# A Nanobody on an MBL Fold Metallo-hydrolase

## The target and its site

The target is an MBL fold metallo-hydrolase from *Trueperella pecoris*, possibly one domain of a longer protein. Enzymes of this fold typically hold metal ions through a histidine-rich motif, seen here as the stretch from His52 to His57.

Target sequence: MYGIGVYVVGPWQANCYVLSATGSVIIDPGAEPEVLLKALGGRNLEGILLTHCHSDHIGAVNELVAATGAPVYIGLHDAEGARDPRLSGFFEEGSSYAVNDFAAEWGDGHVFDWTGGTLEVIATPGHTPGSVCFLDRKNSVIYTGDTLFADGIGSTQYARASRTDLVKSLKKLGALPEELRILPGHGMSSTLRIEKLRNPYLI

The binder is a nanobody, a single antibody domain that reaches its target mainly through three loops.

Starting nanobody: QVQLVETGGGLVQPGGSLRLSCTASGFEFSGNSLTWYRQAPGKQRELVAVINSKTDSSNYTDSVRGRFTISRDNTKNMVYLQMNSLKPEDTAVYYCNVRLSGSWGQGTQVTVSS

In silico complex, binder last:
């Protein structure tokens, strides 16, 4: 199994995951690119994977690309949000920061291969239109972004959010193997088993 | 619709203290992270403090860490910013918000000068 480093970054305290094998993958590099570059340890950065378009999950992408040349990937319907500071939240933070260039915009069921294994894209709209989770089926890990947290779910109080879609997406996640370790966009890790017993938003 | 009303600003001397208050409505208060921003004359708005909806943990921009404290009262739908050891650089209009609400209050002016 590849190594998983968890870096809590930026003022929103978002979880950035640095996956390490022969090469590396970074999920949701929200801030502190100098810390994240150091964490790579000279490994080739094979991809920057974004669970969604909000500022606290994308805010170091450009710096990482400038340093590494790594390809950037996002869910199909969130590329628009990442390009627009008003949609990502950068504008209200006083910034014009935007992520404009993507190697691909992924749909449900896409499979990403890297030196540490395989990540499957699960479309989970609700928190944002293009929210995705990344499933490592072999190692029983799922990176849930801001769709599912330990004892909570992502906010849908935004103009582009959909509570209806989030409910459907959570039902979809609830059908996955219960041994999955949940690695969320904020806060502590959990398991799908625990969340199905304790999370009021899962049945 | 989100509505935000900031109060508690004023004129203080360097080293002084103020407590800002914000009433917020139009959203599920206890389920959302709450923020304070500020905008100084001639500058872009900046994030000052966040209080997380899940852990009640707080975070701060470096320039205010150790001097400012964000807190919330879910029973009153209030968010607060306690500002201690105020400096002239803290002079700004202060705004509370819930992230990406699309609405802003009028803010409350804080002026730190001798």
């Amino acid at each position: 199994m590849y190594g998983i480093g968890v870096y809590v970054v930026g003022p929103w305290q978002a979880n950035c995951y640095v996956l390490s094998a022969t090469g590396s993958v970074i999920i949701d590099p929200g801030a502190e690119p100098e810390v994240l570059l150091k964490a790579l340890g000279g490994r080739n950065l094979e991809g920057i994977l974004l669970t969604h378009c909000h500022s606290d999950h994308i805010g170091a992408v450009n710096e990482l690309v400038a340093a590494t040349g790594a390809p950037v990937y996002i869910g199909l319907h969130d590329a628009e949000g990442a390009r627009d500071p008003r949609l990502s939240g950068f504008f209200e933070e006083g910034s014009s920061y935007a992520v404009n260039d993507f190697a691909a915009e992924w749909g449900d069921g896409h499979v990403f291969d890297w030196t540490g294994g395989t990540l499957e894209v699960i479309a989970t709209p609700g928190h944002t239109p293009g929210s995705v989770c990344f499933l490592d089926r072999k190692n029983s890990v799922i990176y849930t972004g801001d769709t599912l947290f330990a004892d909570g779910i992502g906010s849908t109080q935004y103009a582009r959010a959909s509570r209806t879609d989030l409910v459907k997406s959570l039902k979809k996640l609830g059908a996955l193997p219960e041994e999955l370790r949940i690695l969320p966009g904020h806060g502590m890790s959990s398991t799908l088993r625990i969340e199905k017993l304790r999370n009021p938003y899962l049945i | 619709q989100v509505q935000l009303v900031e109060t508690g600003g004023g004129l203080v001397q360097p080293g002084g203290s103020l407590r800002l208050s914000c009433t917020a409505s139009g959203f599920e208060f206890s389920g959302n992270s709450l923020t304070w921003y500020r905008q100084a004359p001639g500058k872009q708005r900046e994030l000052v403090a966040v209080i997380n909806s899940k852990t009640d943990s707080s975070n701060y921009t470096d320039s205010v860490r150790g001097r400012f404290t964000i807190s919330r009262d879910n029973t009153k739908n209030m968010v607060y910013l306690q500002m201690n050891s105020l400096k002239p650089e803290d002079t700004a209009v202060y705004y509370c918000n819930v992230r990406l609400s699309g609405s802003w209050g009028q803010g409350t002016q804080v002026t730190v000068s001798s």

Both chains are numbered sequentially from the first residue shown, so the nanobody numbers follow no antibody scheme. The structures and the binding outcomes alike are computed from modeled complexes, not measured.

In the starting model, the nanobody covers a mixed surface. The target offers Pro11, Trp12 and Gln13 on one side, Ser55 and Asp56 beside the histidine motif, the acidic pair Glu92 and Glu93 on a helix, and a loop running through Ser155, Gln157 and Tyr158. Each mutant below is built on the template, meaning the best predicted design so far, and replaces it only if it is predicted to bind more tightly.

## The first loop, facing Gln157 and Trp12

The first mutant carries F27T and E28Y, neighbors in the first loop, and is a poorer predicted binder than the template. In the template, the binder's Phe27 rests against the target's Gln157, while Glu28 makes only slight contact there. The mutant's own contacts cannot be read reliably. Threonine offers less surface than phenylalanine, which may cost some packing, but the two mutations are not separated.

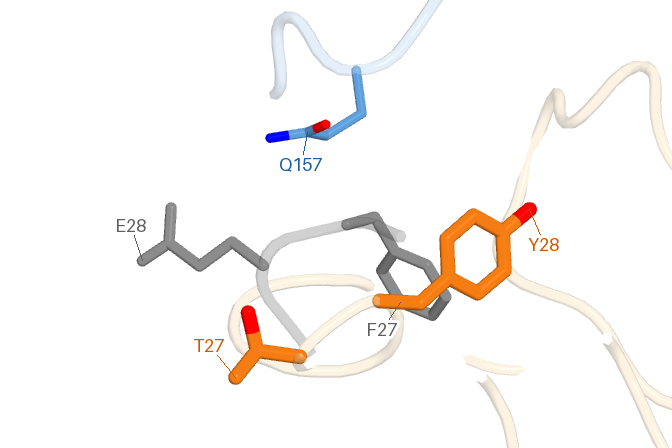
Close-up of F27T and E28Y near the target's Gln157, with the old side chains in gray, the new ones in orange and the target in blue; the mutant is laid onto the template's pose. Dashes in these pictures mark polar contacts in a single prediction; the text goes by what most predictions agree on, which may be fewer bonds.

F27H and N32F in the first loop are combined with R99K in the third, and predicted affinity falls steeply. The template's Asn32 hydrogen-bonds to the target's Ser155, and its Arg99 packs on Trp12, hydrogen-bonds to Ser55 and forms salt bridges with Asp56 and Glu93. Phenylalanine cannot replace asparagine's side-chain hydrogen bond, a likely part of the loss. The model does not settle where the new side chains lie.

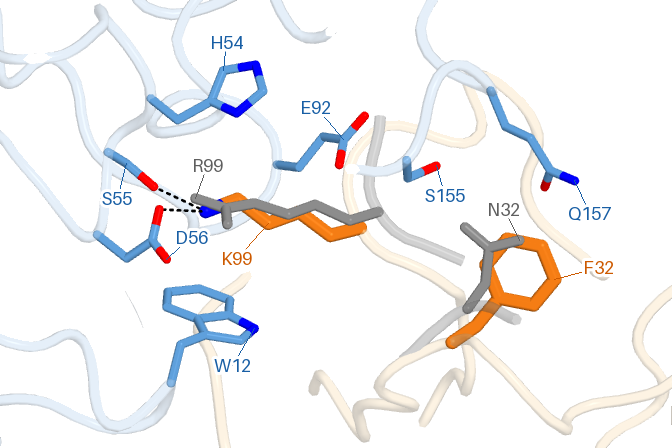
Close-up of N32F and R99K, with the target's Trp12, Ser55, Asp56, Ser155 and Gln157 among the residues drawn.

The next mutant pairs S33D in the first loop with S57R in the second. It is a better predicted binder and becomes the template. Asp33 now packs on the target's Trp12, which Ser33 only grazed, whereas Arg57 settles on nothing in particular. A backbone hydrogen bond between the binder's Arg45 and the target's Gly94 disappears. The larger side chain at position 33 may help, but the pair shares the credit.

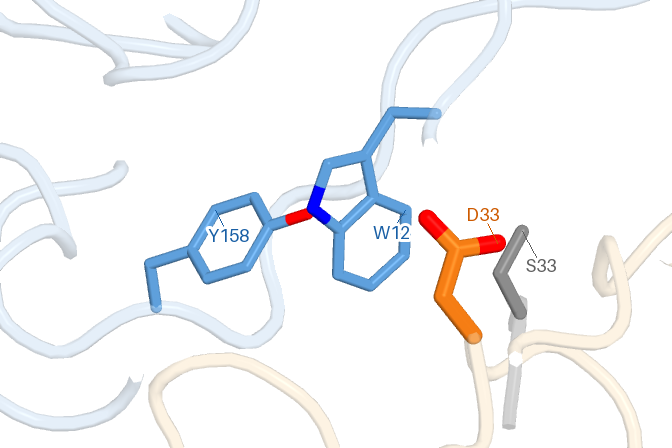
Close-up of S33D beside the target's Trp12 and Tyr158.

## Between the loops: Glu92, Trp12 and Tyr158

S101K and G102S change adjacent residues in the third loop, and the mutant is predicted to bind far more weakly. Neither original residue has a lasting contact with the target, and the new ones are placed too uncertainly to interpret. The contacts therefore leave this large drop unexplained.

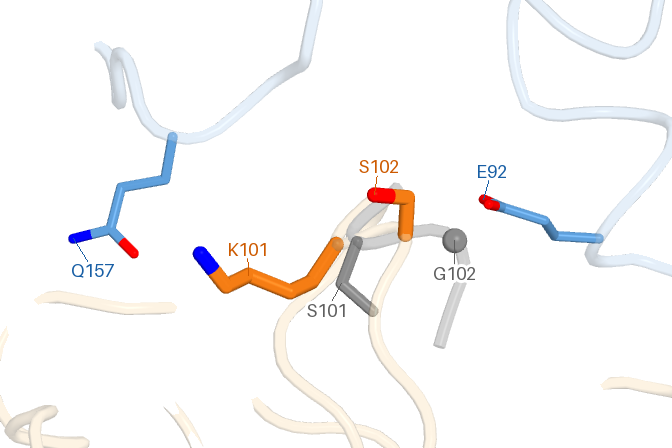
Close-up of S101K and G102S near the target's Glu92 and Gln157.

N32Q, N52F and S101K touch all three loops at once; the result is a poorer predicted binder. Yet contacts are gained: Gln32 hydrogen-bonds to the target's Ser155 and packs on Gln157, and Phe52 packs on Trp12 and Gln13. Lys101 finds only faint contact with Glu92 and Gln157, and Asp33 loses its packing on Trp12. The gains do not account for the outcome.

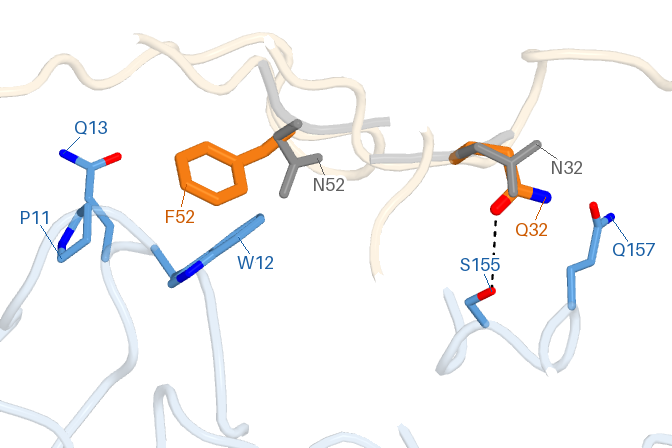
Close-up of N32Q and N52F, with the target's Trp12, Gln13, Ser155 and Gln157 among the residues drawn.

With N59H in the second loop and R99L in the third, predicted affinity falls sharply. Asn59 had used its side chain to hydrogen-bond to the backbone of the target's Gly10 and Pro11, and Arg99 had bridged to Asp56. Leucine has no charge to offer an acidic partner, which probably matters here. The histidine's share is unknown, since no dependable contacts emerge for either new residue.

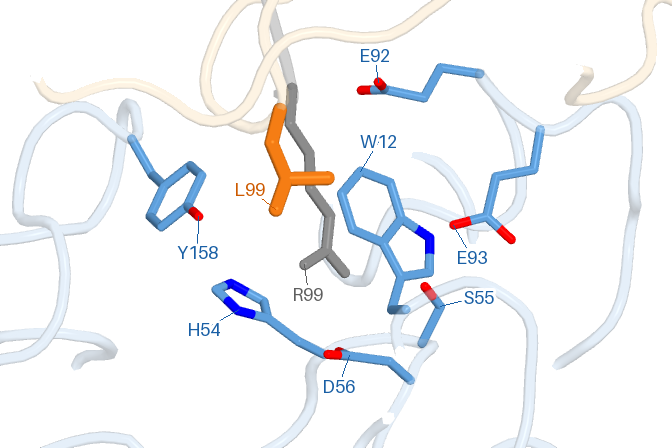
Close-up of R99L, laid onto the template's pose, near the target's Trp12, Ser55, Asp56 and Glu93.

N32Q, L100G and G102S come together in a mutant that is a much poorer predicted binder. Leu100 had packed on the target's His54, Gly89 and Tyr158, while its backbone hydrogen-bonded to Glu92. Glycine removes the whole side chain, so loss of that packing is a reasonable suspect. The modeled interface is too unsure to show what remains.

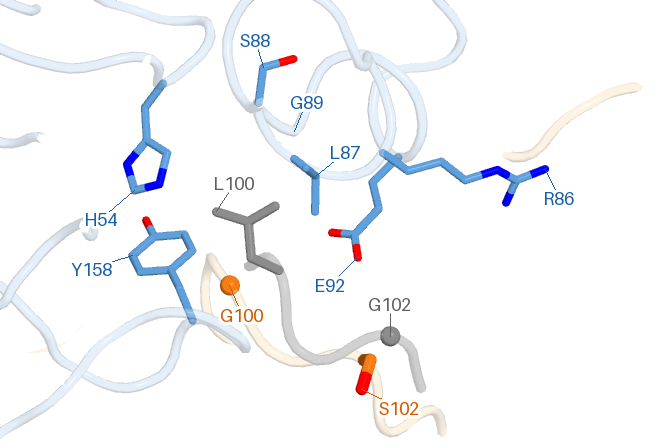
Close-up of L100G and G102S near the target's His54, Gly89, Glu92 and Tyr158.

G31I, K54Y and R99G again span the three loops, and the mutant is predicted to bind far more weakly than the template. Gly31 had no steady partner, and Lys54 only brushed the target's Asp151 and Gly152. Arg99 held the substantial contacts, with Trp12, Ser55 and Asp56. Glycine has neither charge nor side chain to keep them, though the three mutations remain entangled.

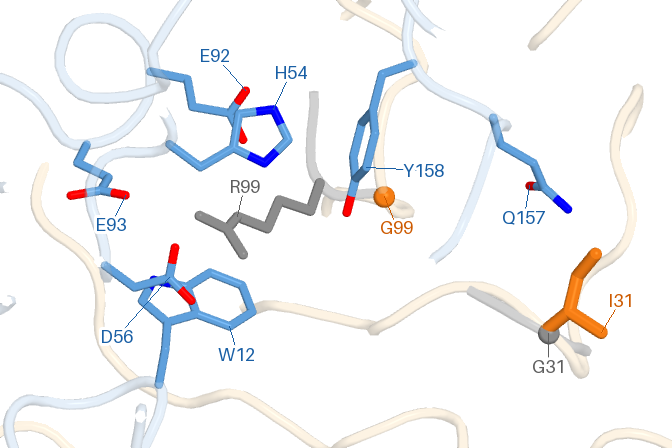
Close-up of G31I and R99G, laid onto the template's pose, with the target's Trp12, Asp56 and Gln157 among the residues drawn.

## The second loop, over Pro11, Trp12 and Gln13

N32Q, N52F and T55G form the next mutant, a far better predicted binder that becomes the template. Gln32 hydrogen-bonds to the target's Ser155 and packs on Gln157; Phe52 packs on Trp12 and Gln13, where an aromatic side chain plausibly suits a tryptophan. Arg57 gains a hydrogen bond to Gln13. In exchange, Asp33 loses Trp12, Tyr37 loses Glu92, and Asn59 loses the backbone of Gly10. The same changes at 32 and 52 accompanied S101K in a poorer mutant, so they do not guarantee a gain. Gly55 itself touches nothing steadily, and its part is unclear.

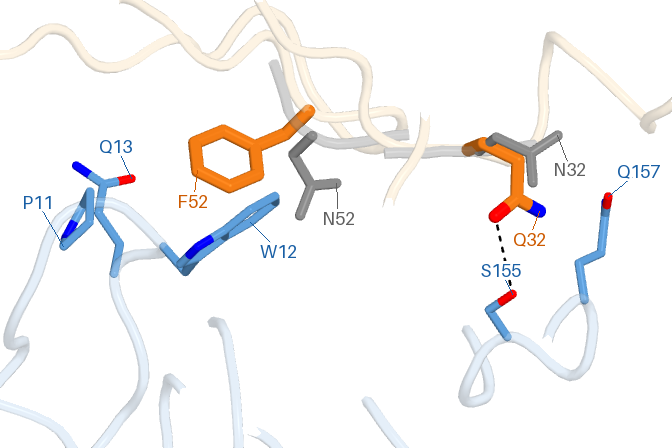
Close-up of N32Q and N52F against the target's Trp12, Gln13, Ser155 and Gln157.

N59T in the second loop joins L100F in the third. This mutant is predicted to bind more tightly, and it is the new template. Thr59 keeps the side-chain hydrogen bond to the backbone of the target's Pro11 and packs on both Pro11 and Gln13. Phe100 retains Leu100's contacts and adds Ser88, perhaps because its side chain is larger. Gln32 loosens from Ser155 and Gln157, and Arg57 releases Gln13. Which mutation contributes more is not resolved.

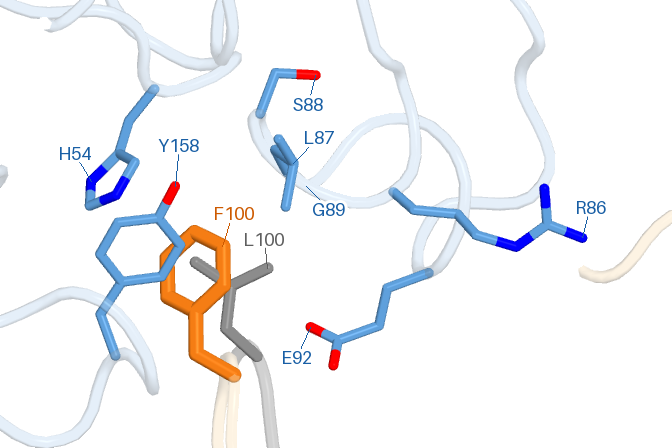
Close-up of L100F among the target's His54, Ser88, Gly89, Glu92 and Tyr158.

F27Y and Q32Y return to the first loop, and together they make a poorer predicted binder. Tyr32 actually gains a hydrogen bond to the target's Gln157 and packs on it, while Tyr27 has no lasting contact. Elsewhere, the binder's Asn97 loses its hydrogen bond to Glu92. That loss may outweigh the local gain, but the contacts do not prove it.

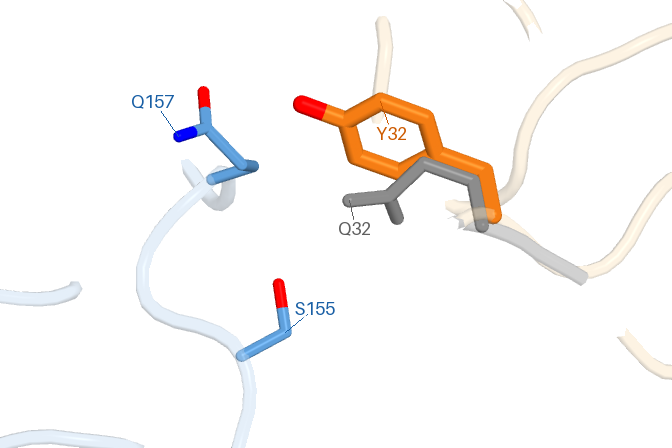
Close-up of Q32Y near the target's Ser155 and Gln157.

## The third loop, from Asp56 to Tyr158

R99K and F100G alter the center of the third loop, and predicted affinity drops a long way. Lys99 keeps its packing on the target's Trp12 and its salt bridge with Asp56, but loses Ser55 and Glu93. Gly100 keeps only the backbone hydrogen bond to Glu92; the packing on His54, Ser88, Gly89 and Tyr158 is gone. Positive charge alone thus seems insufficient at 99, although the missing aromatic side chain at 100 may be equally to blame.

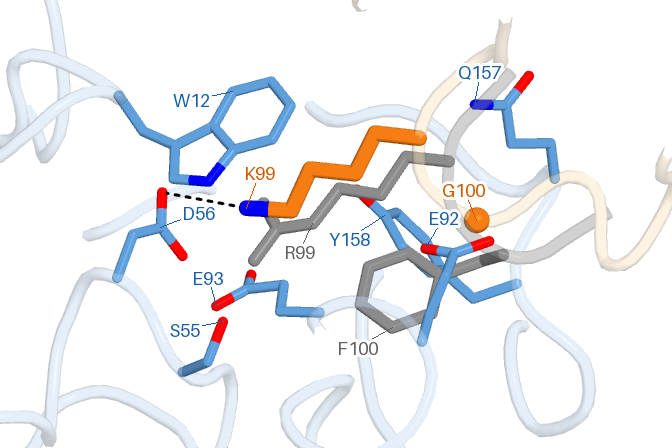
Close-up of R99K and F100G, with the target's Ser55, Asp56, Glu93 and Tyr158 among the residues drawn.

K54Y in the second loop and F100E in the third yield a much poorer predicted binder. The nanobody shifts on the target. Tyr54 gains packing on Ile153, Gly154, Ser155 and Tyr201 and a hydrogen bond to Arg163, whereas Lys54 had one to the backbone of Asp151. Glu100 loses Phe100's packing, and Arg99 loses its salt bridge with Glu93. A negative charge is a doubtful replacement for an aromatic ring beside acidic Glu92.

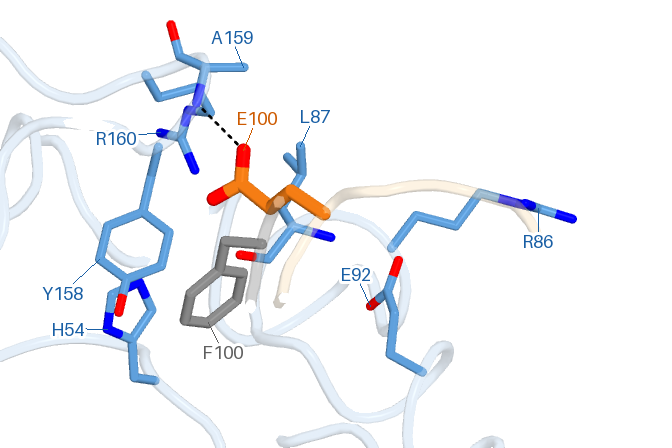
Close-up of F100E near the target's His54, Glu92, Tyr158 and Ala159.

T59N, R99G and F100G are made together, and the mutant is predicted to bind far more weakly. The two glycines remove the side chains that reached the target's Trp12, Ser55, Asp56 and Glu93 on one side and His54, Ser88 and Tyr158 on the other. That is probably more than Asn59 could offset, though the new arrangement stays unresolved.

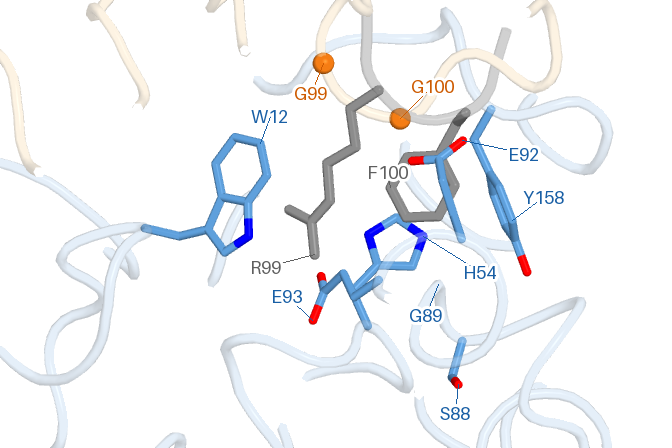
Close-up of R99G and F100G, laid onto the template's pose, near the target's Trp12, His54, Glu93 and Tyr158.

N97K accompanies R99L, and the result is a far poorer predicted binder. Asn97 had hydrogen-bonded to the target's Glu92, and Arg99 had bridged Asp56 and Glu93. A lysine near Glu92 is not an obvious charge clash, so the uncharged leucine at 99 is the likelier problem. No trustworthy contacts are available to test this.

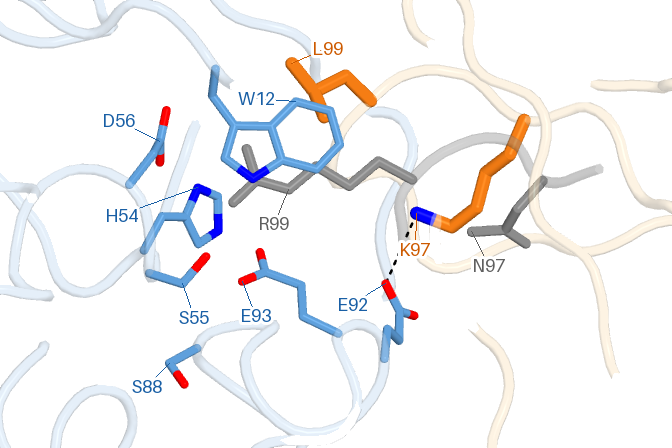
Close-up of N97K and R99L near the target's Ser55, Asp56, Glu92 and Glu93.

R99Y and G102Y place two tyrosines in the third loop; predicted affinity falls heavily. Tyrosine is aromatic but lacks arginine's positive charge, so the salt bridges with the target's Asp56 and Glu93 cannot persist. Gly102 had barely met Glu92, and the effect of its replacement cannot be told apart.

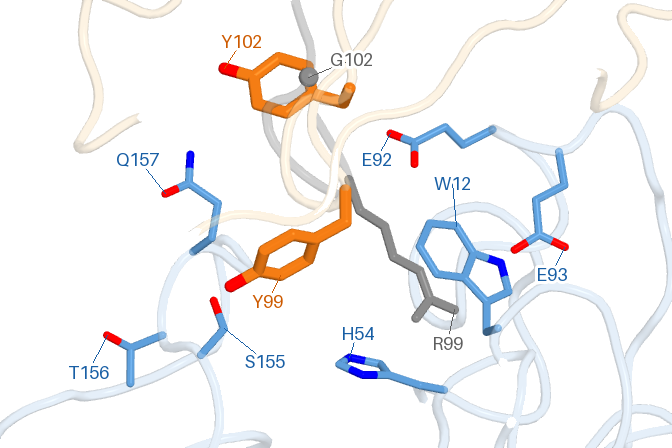
Close-up of R99Y and G102Y, laid onto the template's pose, with the target's Trp12, Glu92, Glu93 and Gln157 among the residues drawn.

N97D and F100I give a mutant that is also a much poorer predicted binder. Asp97 would bring a negative charge to the place where Asn97 hydrogen-bonded to the target's Glu92, and repulsion is a fair inference. Isoleucine is greasy but not aromatic, and how much that costs is uncertain because its position is poorly defined.

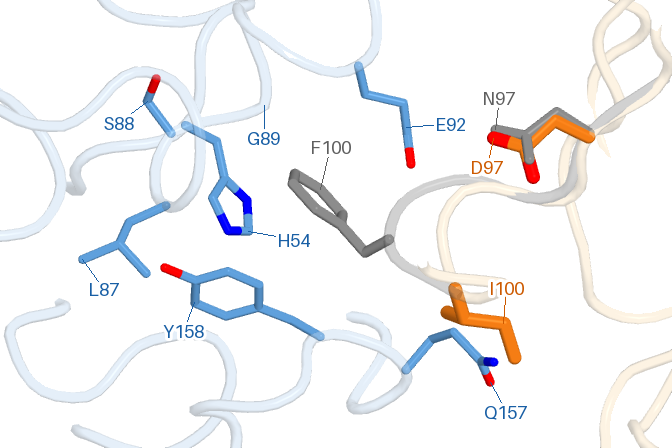
Close-up of N97D and F100I, laid onto the template's pose, near the target's His54, Ser88, Glu92 and Tyr158.

## The resulting interface

The template carrying N59T and L100F remains the best predicted design. Relative to the starting nanobody it holds N32Q, S33D, N52F, T55G, S57R, N59T and L100F, and it is predicted to bind far more tightly.

Final nanobody: QVQLVETGGGLVQPGGSLRLSCTASGFEFSGQDLTWYRQAPGKQRELVAVIFSKGDRSTYTDSVRGRFTISRDNTKNMVYLQMNSLKPEDTAVYYCNVRFSGSWGQGTQVTVSS

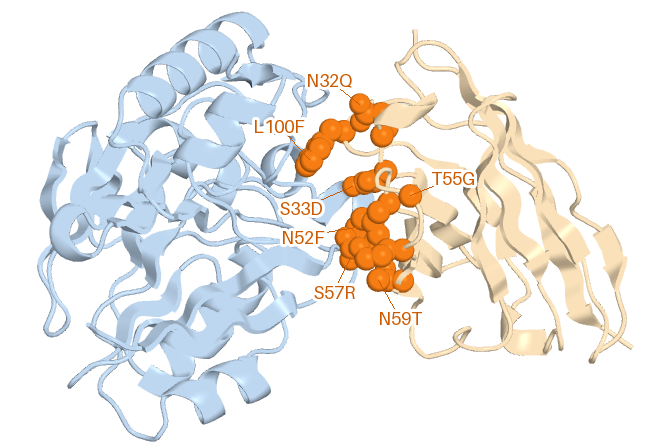
The whole final complex, with the target in pale blue, the nanobody in pale orange and the side chains that differ from the start shown as orange spheres.

## What this target wants from a binder

The predictions favor arginine at binder position 99, where it meets the target's Trp12, Ser55, Asp56 and Glu93. Lysine, leucine, glycine and tyrosine all appear there only in far poorer predicted mutants, always with other mutations. At position 100 they favor a large hydrophobic side chain facing His54, Gly89 and Tyr158: leucine serves, and phenylalanine belongs to the best design. Glycine, glutamate and isoleucine fare badly in company, so bulk or greasiness alone may not suffice.

Over Pro11, Trp12 and Gln13, the favored pattern is an aromatic residue at 52 and a small, hydrogen-bonding one at 59, with the caution that Phe52 also occurs in a poorer mutant. Asn97 is best kept opposite Glu92, where added negative charge looks unwise. Phe27, Lys54, Ser101 and Gly102 are also safer unchanged, since every mutant altering them is predicted to be poorer, though none isolates them. Position 32 teaches restraint: new contacts with Ser155 or Gln157 accompany both gains and losses, so a contact gained at the edge does not by itself promise tighter predicted binding.